Interviewer: The target is the Peptidase S24/S26A/S26B/S26C domain-containing protein from Aurantimonas sp. 22II-16-19i.

Target sequence: MGYLADGSIVLYSDRHALPLPDMIGQVIVVGLYDGQVLLKRLLRGSEPGLFDLESINGPTLSDRRVEWFSHVDFIIPPWRASQMRLP

Starting nanobody, numbered sequentially along the chain: QVKLEESGGGLVQAGGSLRLSCAASERSSSIYAMAWFRQAPGAEREFVAVINWNGDSTYYADSVKGRFTISRDNAKVTVYLQMNNLKREDTAVYFCAVLKWDDSDGDLVVKVYWGQGTQVTVSS

Computed backbone of the complex, before any changes:
């Protein structure tokens, strides 16, 4: 993941049940079956239908099933995002 | 699922004013914020202004501070952008956005619903 600092707010708009061709190798939004919504670099897993989810600040989540995939529409950096929170 | 209806764009001379409106066909209970973004030809979409749904916390891009005011109708899911002292650099397509809480953990990832945009052209 590039310059995504802690506290950023990531906007996404579309959910796809299958990855679009241009998502492999890219930082995208993924929805997992347990309800987690994560920002990860999408990599192919060890088998079809499984994916490795790479993070800059931690270990890769290996061979995960992903419920839906989305491109990132926009990223609000952390200093600006803190201005949008409730007082 | 969310429909956004933008209005108020058009052609205006530099120094003039416009008021944009955006109505969302959404109940307010899941809305985190509403915002305006803009995109000039050949440029990336950029943030303009945001208002949280409690209505009192606003934030503006530096390029529009003091000239633009974002507000909302307390009774409706509607946001406004009052644009004063317009400059040629403000020429862009202006997009309304609704930011909804996802069922995720907090503030990191937010579902955005984009409007189709309204053209603002500032001449001479």
């Amino acid at each position: 993941m590039g310059y995504l600092a802690d506290g950023s707010i990531v906007l996404y708009s579309d959910r796809h049940a299958l990855p679009l061709p241009d998502m492999i190798g890219q930082v995208i939004v993924v929805g997992l079956y347990d309800g987690q919504v994560l920002l990860k670099r999408l990599l192919r897993g060890s088998e079809p239908g499984l994916f490795d989810l790479e993070s800059i600040n931690g270990p890769t989540l290996s061979d995960r099933r992903v419920e839906w995939f989305s491109h990132v529409d926009f990223i609000i950096p952390p200093w600006r995002a803190s201005q949008m929170r409730l007082p | 699922q969310v429909k956004l209806e933008e209005s108020g764009g058009g052609l205006v001379q530099a120094g003039g004013s416009l008021r944009l409106s955006c109505a969302a066909s959404e109940r307010s209970s899941s809305i985190y914020a509403m915002a305006w973004f803009r995109q000039a030809p050949g440029a990336e979409r950029e943030f303009v202004a945001v208002i949280n749904w409690n209505g009192d916390s606003t934030y503006y891009a530096d390029s529009v501070k003091g000239r633009f005011t974002i507000s909302r109708d307390n009774a409706k899911v509607t946001v406004y952008l009052q644009m004063n002292n317009l400059k040629r650099e403000d020429t862009a397509v202006y997009f309304c956005a609704v930011l909804k809480w996802d069922d995720s953990d907090g503030d990191l990832v937010v579902k955005v619903y984009w409007g189709q945009g309204t053209q603002v052209t500032v001449s001479s």

Designer: All structures and outcomes here are computed predictions, not measurements, and real binding may differ.

Interviewer: What does K111A/V112M, in CDR3, do to binding strength?

Designer: Predicted strength decreases, so the starting design remains the incumbent, our best so far. Its Lys111 hydrogen-bonds to the backbone of target Ser13, while Val112 packs against target Leu11 and pairs its backbone with target Tyr12. The variant has no reliable pose, and either swap could be responsible.

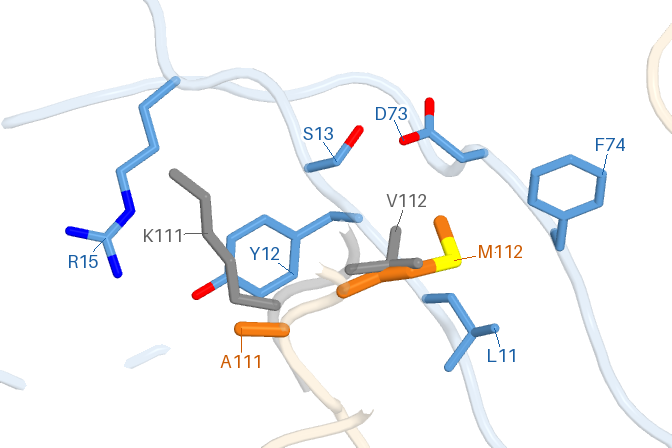
V112M and K111A near target Leu11, Tyr12 and Ser13, with old side chains gray, new ones orange and target residues blue. These views use one predicted model apiece and draw its polar contacts as dashes; the text follows the consensus of the predictions, so the two can differ.

Interviewer: Does binding survive N52D/V112I, in CDR2 and CDR3?

Designer: Yes, and it is predicted to improve, making this the incumbent. Ile112 keeps the backbone bond to target Tyr12 and reaches target Phe74, plausibly because its extra carbon extends the hydrophobic packing. Asp52 only grazes the target, as asparagine did, but the credit cannot be divided.

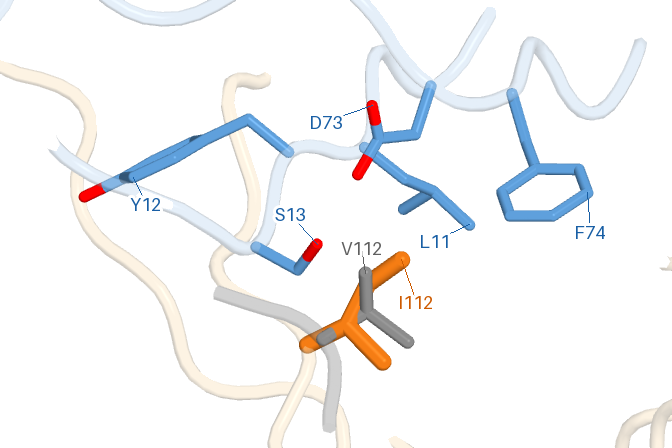
V112I beside target Leu11, Tyr12 and Phe74.

Interviewer: Evaluate I112H: better binder, worse or equivalent?

Designer: A far worse binder in the prediction, with no dependable pose. Isoleucine lies against target Leu11, Tyr12 and Phe74, and a flat, polar histidine ring probably fits that greasy patch poorly.

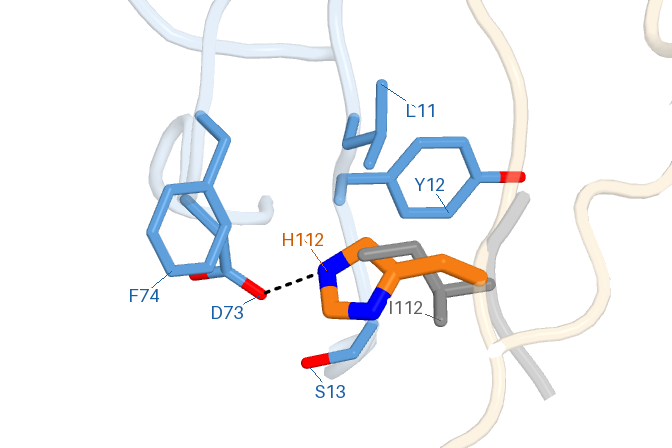
I112H beside target Leu11, Tyr12 and Phe74.

Interviewer: What is the impact of Y32L/G106W, in CDR1 and CDR3?

Designer: Computed binding strength falls sharply. Tyr32 rests on target Ile9 and Trp79, whereas Gly106 has no lasting contact. Losing the aromatic ring or crowding a flexible loop might hurt, but the variant settles into no clear pose that could tell us.

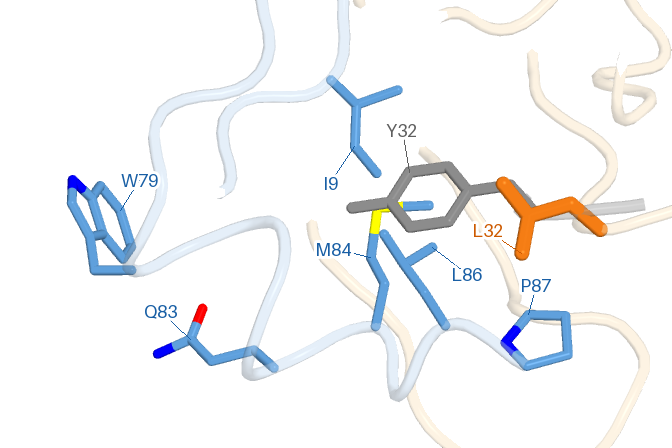
Y32L near target Ile9 and Trp79.

Interviewer: Does binding come through S30T/I112F intact?

Designer: No, it is expected to weaken greatly, and the pose becomes uncertain. Ser30 in CDR1 has no steady hold on the target, so suspicion falls on Phe112. As with histidine, a ring may not fit where isoleucine does, though this pair doesn't isolate it.

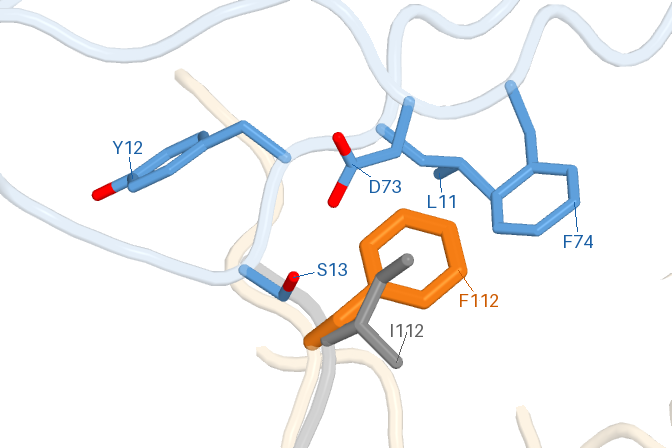
I112F, laid onto the earlier design's pose, near target Leu11, Tyr12 and Phe74.

Interviewer: Is D103W/V110W/K111N, all in CDR3, better, worse or equivalent?

Designer: Far worse, the model predicts, with no trustworthy placement. Val110 covers target Ile9 and Leu11 and pairs its backbone with target Val10 and Tyr12, like an added beta strand. Lys111 lies on that tyrosine, and Asp103 brushes target Val37. Bulky tryptophans could disrupt the pairing, but no single swap can be blamed.

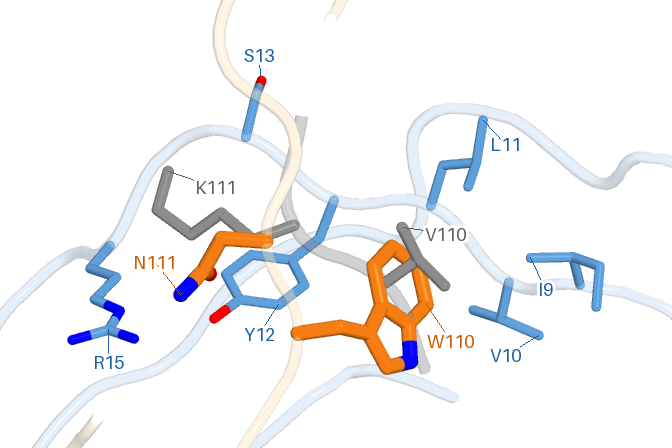
V110W and K111N, laid onto the earlier design's pose, along target Ile9 to Ser13.

Interviewer: How does G106E/V110M affect binding strength?

Designer: Predicted strength is about unchanged, so the incumbent stays. Glu106 forms a salt bridge with target Lys40, where glycine offered nothing. Met110 keeps the backbone pairing but leaves target Leu11, and binder Ile112 loses some packing. The gains and losses may cancel.

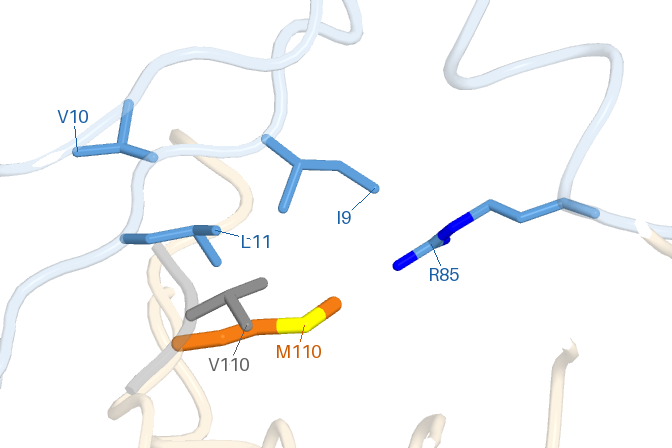
V110M beside target Ile9, Val10 and Leu11.

Interviewer: Does binding withstand V109I, in CDR3?

Designer: Yes, and modelled binding improves, so the swap is carried forward. Valine packs on target Tyr12, Val29 and Val37. Isoleucine keeps those and adds target Leu38 and Leu39. It likely fills the hydrophobic pocket more completely while preserving the branching next to the backbone that suits a strand.

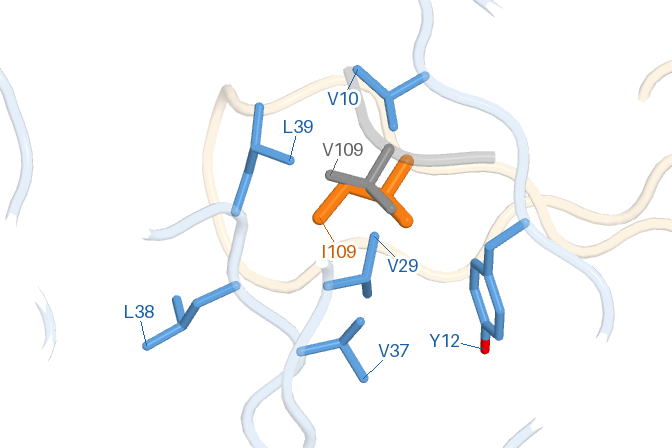
V109I among target Tyr12, Val29, Val37, Leu38 and Leu39.

Interviewer: How would you rate Y32F/V110P?

Designer: As a far worse binder by prediction, lacking a settled pose. Proline has no backbone NH to donate, so it cannot reproduce Val110's pairing with the target strand. That is the likelier cause, although Tyr32, here against target Ile9 and Met84 to Pro87, also loses its hydroxyl.

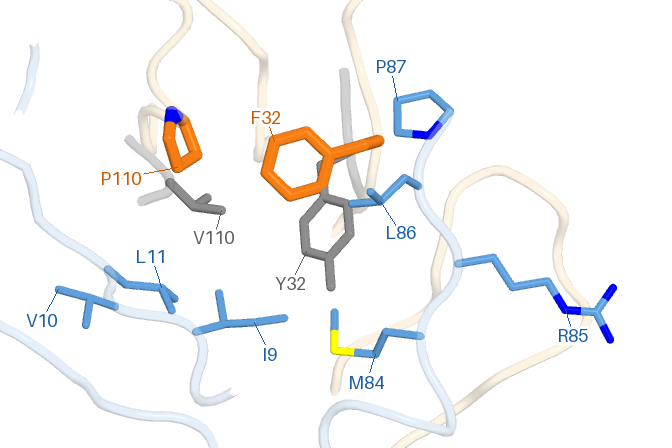
V110P and Y32F, laid onto the earlier design's pose, near target Ile9 to Leu11 and Met84 to Pro87.

Interviewer: What effect does L99Y/S104K, in CDR3, have?

Designer: Expected binding strength drops steeply, and no convincing pose emerges. Leu99 packs on target Leu11, while little Ser104 tucks against target Gln36 and hydrogen-bonds to the backbone of target Val37. Both replacements are larger, and either might crowd its site.

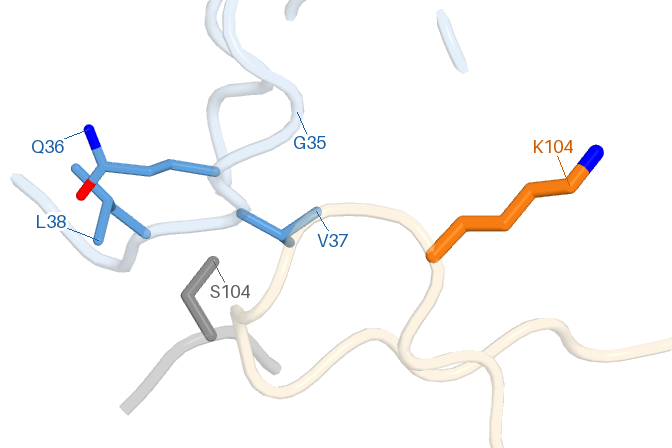
S104K, laid onto the earlier design's pose, near target Gln36 and Val37.

Interviewer: Does binding hold up under N54D/K111R?

Designer: Yes, it improves in the prediction, and this becomes the incumbent. Arg111 keeps lysine's packing and its bond to target Ser13, despite sitting near the like charge of target Arg15. Asp54 in CDR2 makes no steady contact. Elsewhere, binder Tyr32, Ala33 and Phe47 gain packing on target Arg80, Trp79 and Ile76, respectively. That may help, but the swapped residues' own contacts don't explain the gain.

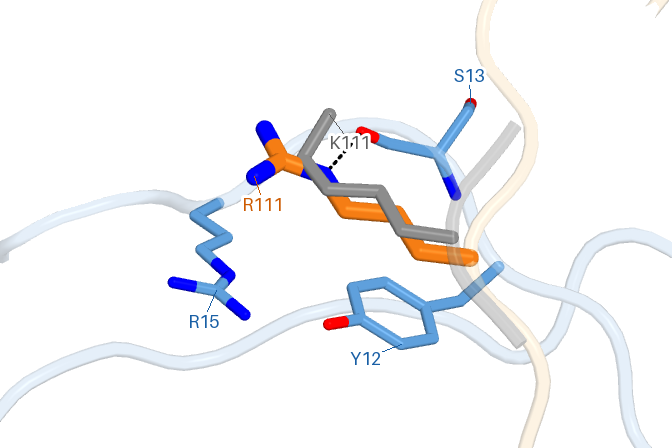
K111R beside target Tyr12, Ser13 and Arg15.

Interviewer: Is D52N/R111K/I112V better, worse or equivalent?

Designer: Worse, as computed. In the incumbent, Asp52 now forms a salt bridge with target Arg80, which neutral asparagine cannot. Val112 loses target Phe74, while Lys111 keeps the bond to target Ser13. The pose shifts, and CDR1 comes off target Trp79. This supports the earlier swaps as a group without ranking them.

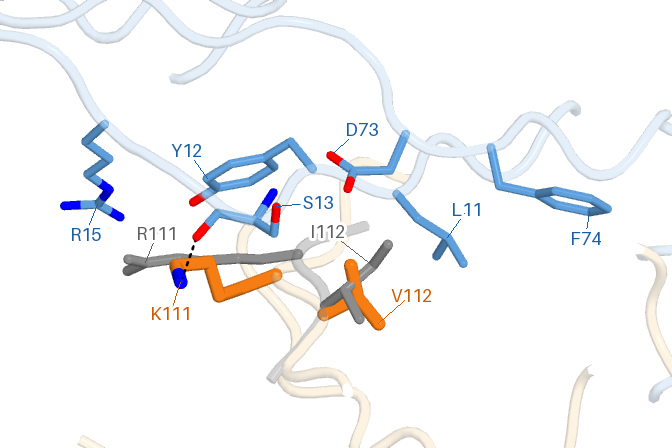
I112V and R111K near target Tyr12, Ser13, Arg15 and Phe74.

Interviewer: What does I109L do to binding strength?

Designer: Predicted strength decreases greatly. Leucine touches target Val10 but gives up target Tyr12 and Leu39, and more distant contacts with target Ile76, Trp79 and Arg80 disappear. Leucine and isoleucine are isomers, so shape seems decisive: valine and isoleucine both branch one carbon nearer the backbone.

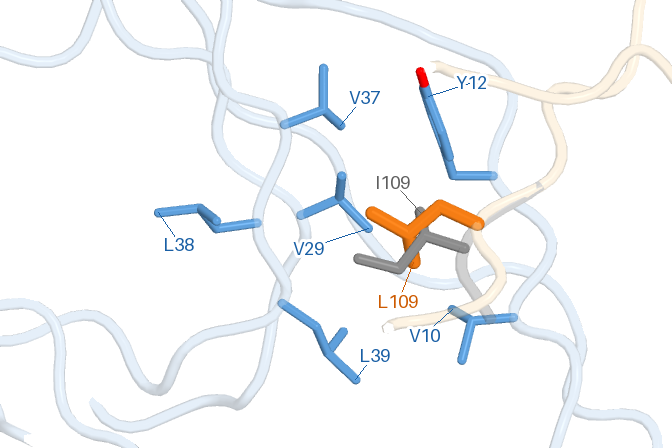
I109L among target Val10, Tyr12, Val29, Val37 and Leu39.

Interviewer: Does binding survive I51L/V110Y intact?

Designer: No, it is predicted to weaken. Tyr110 retains the backbone pairing and the contact with target Ile9, while CDR2's Leu51 loses a faint touch on target Trp79. The pose moves, pulling binder Tyr32 and Ala33 off that tryptophan. Either swap could drive the shift.

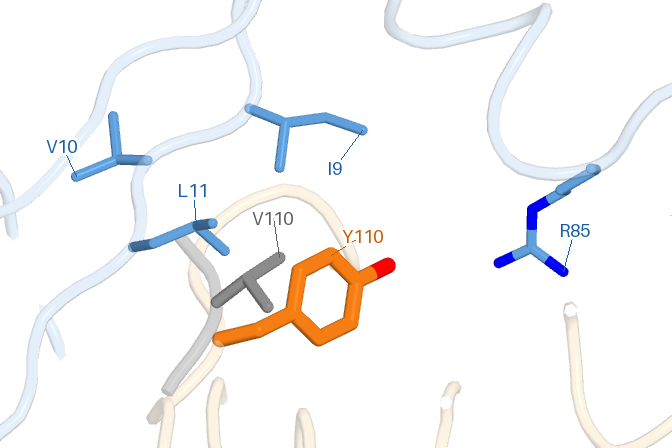
V110Y beside target Ile9, Val10 and Leu11.

Interviewer: Evaluate W101L/S104T/V110M, all in CDR3.

Designer: A better binder in the model, and the new incumbent. Met110 reaches both Ile9 and Leu11 on the target, where valine by now reaches only Ile9. Leu101 gives up tryptophan's contact with target Leu86. Thr104 loses serine's bonds to target Val37, but binder Asp103 picks up a backbone bond there. Methionine brought no net gain alongside G106E, so its value may depend on the surrounding loop.

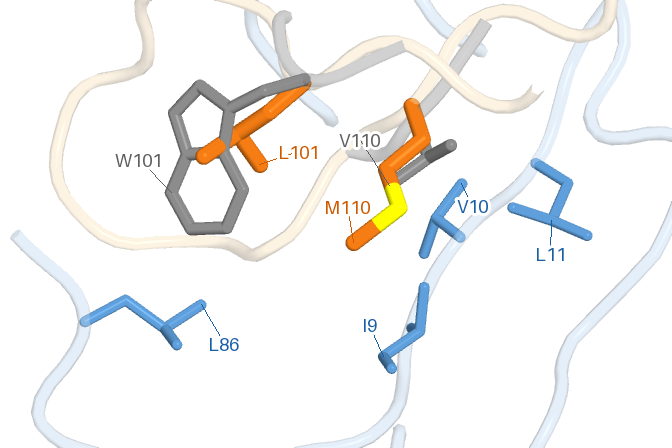
V110M and W101L with target Ile9, Leu11 and Leu86.

Interviewer: What is the impact of S29A/W53S, in CDR1 and CDR2?

Designer: Computed binding is essentially unaffected, and the incumbent stands. Neither position holds the target before or after, which probably explains why even a tryptophan can go.

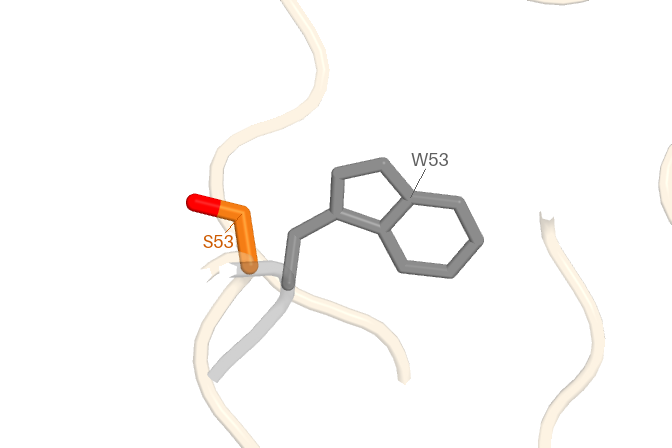
W53S, with no target residue close enough to draw.

Interviewer: Does binding tolerate A33P, in CDR1?

Designer: Yes, it is predicted to stay about the same, so the incumbent keeps its alanine. Both residues pack on target Trp79. Unlike position 110, this one has no backbone bond to the target for proline to break.

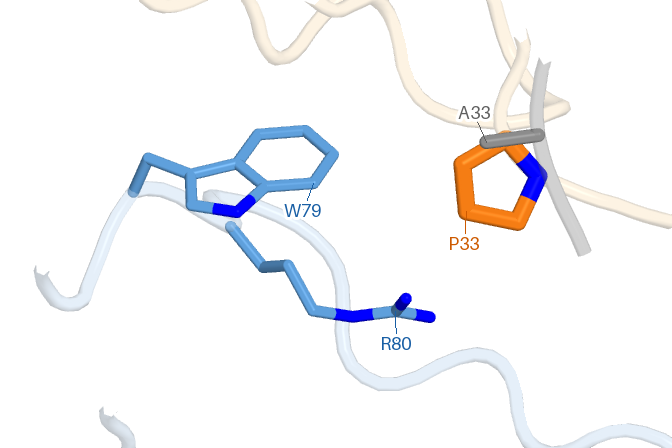
A33P near target Trp79 and Arg80.

Interviewer: Is V50M/T104K/R111Y better, worse or equivalent?

Designer: Far worse, by prediction. Locally, little changes: Met50 in CDR2 still meets target Trp79, Lys104 skims target Val37, and Tyr111 keeps the bond to target Ser13. However, binder Tyr59, Met110 and Ile112 lose target Pro77, Leu11 and Phe74, respectively. The interface seems to loosen, though the responsible swap is unclear.

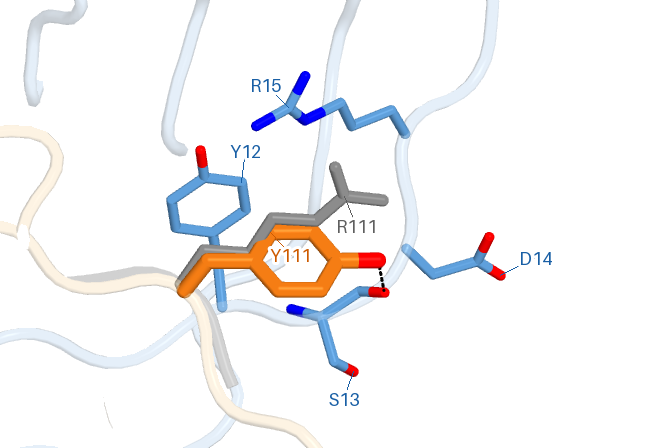
R111Y beside target Tyr12, Ser13 and Arg15.

Interviewer: Which design comes out best overall?

Designer: The one carrying N52D/N54D/W101L/S104T/V109I/V110M/K111R/V112I. It is predicted to bind far better than the start, with a confidently modelled interface.

Its sequence: QVKLEESGGGLVQAGGSLRLSCAASERSSSIYAMAWFRQAPGAEREFVAVIDWDGDSTYYADSVKGRFTISRDNAKVTVYLQMNNLKREDTAVYFCAVLKLDDTDGDLIMRIYWGQGTQVTVSS

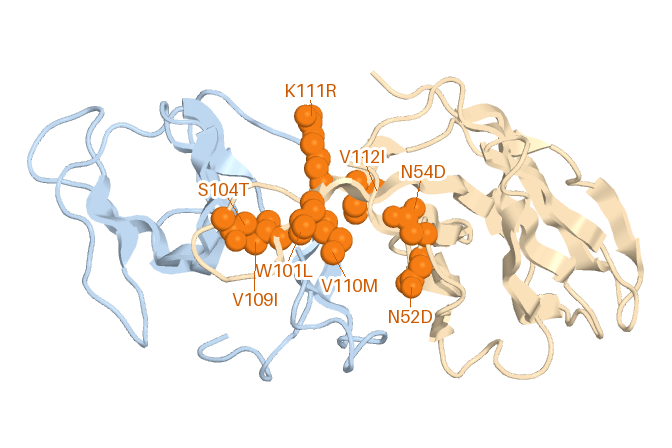
The whole final complex, with the target pale blue, the binder pale orange and side chains that differ from the start as orange spheres.

Interviewer: What does this target want from a binder?

Designer: The predictions favor a CDR3 strand in which binder positions 108, 110 and 112 pair their backbones with target Val10 and Tyr12. The clearest side-chain preference is isoleucine at 109, in the pocket formed by target Tyr12, Val29, Val37, Leu38 and Leu39. Isoleucine also suits 112, against target Leu11 and Phe74. Methionine or valine works at 110, and arginine or lysine at 111.

Around that strand, the favored design places Asp102 against target Tyr12 and Arg15, Leu99 on target Leu11, and Asp52 opposite target Arg80. Binder Tyr32, Ala33, Val50 and Tyr59 surround target Trp79, while framework aromatics cover target Phe74 and Ile76.

The predictions argue most directly against leucine at 109 and histidine at 112. Phenylalanine at 112, proline or large aromatics at 110, and lysine at 104 are also best avoided, although that evidence comes only from combined swaps.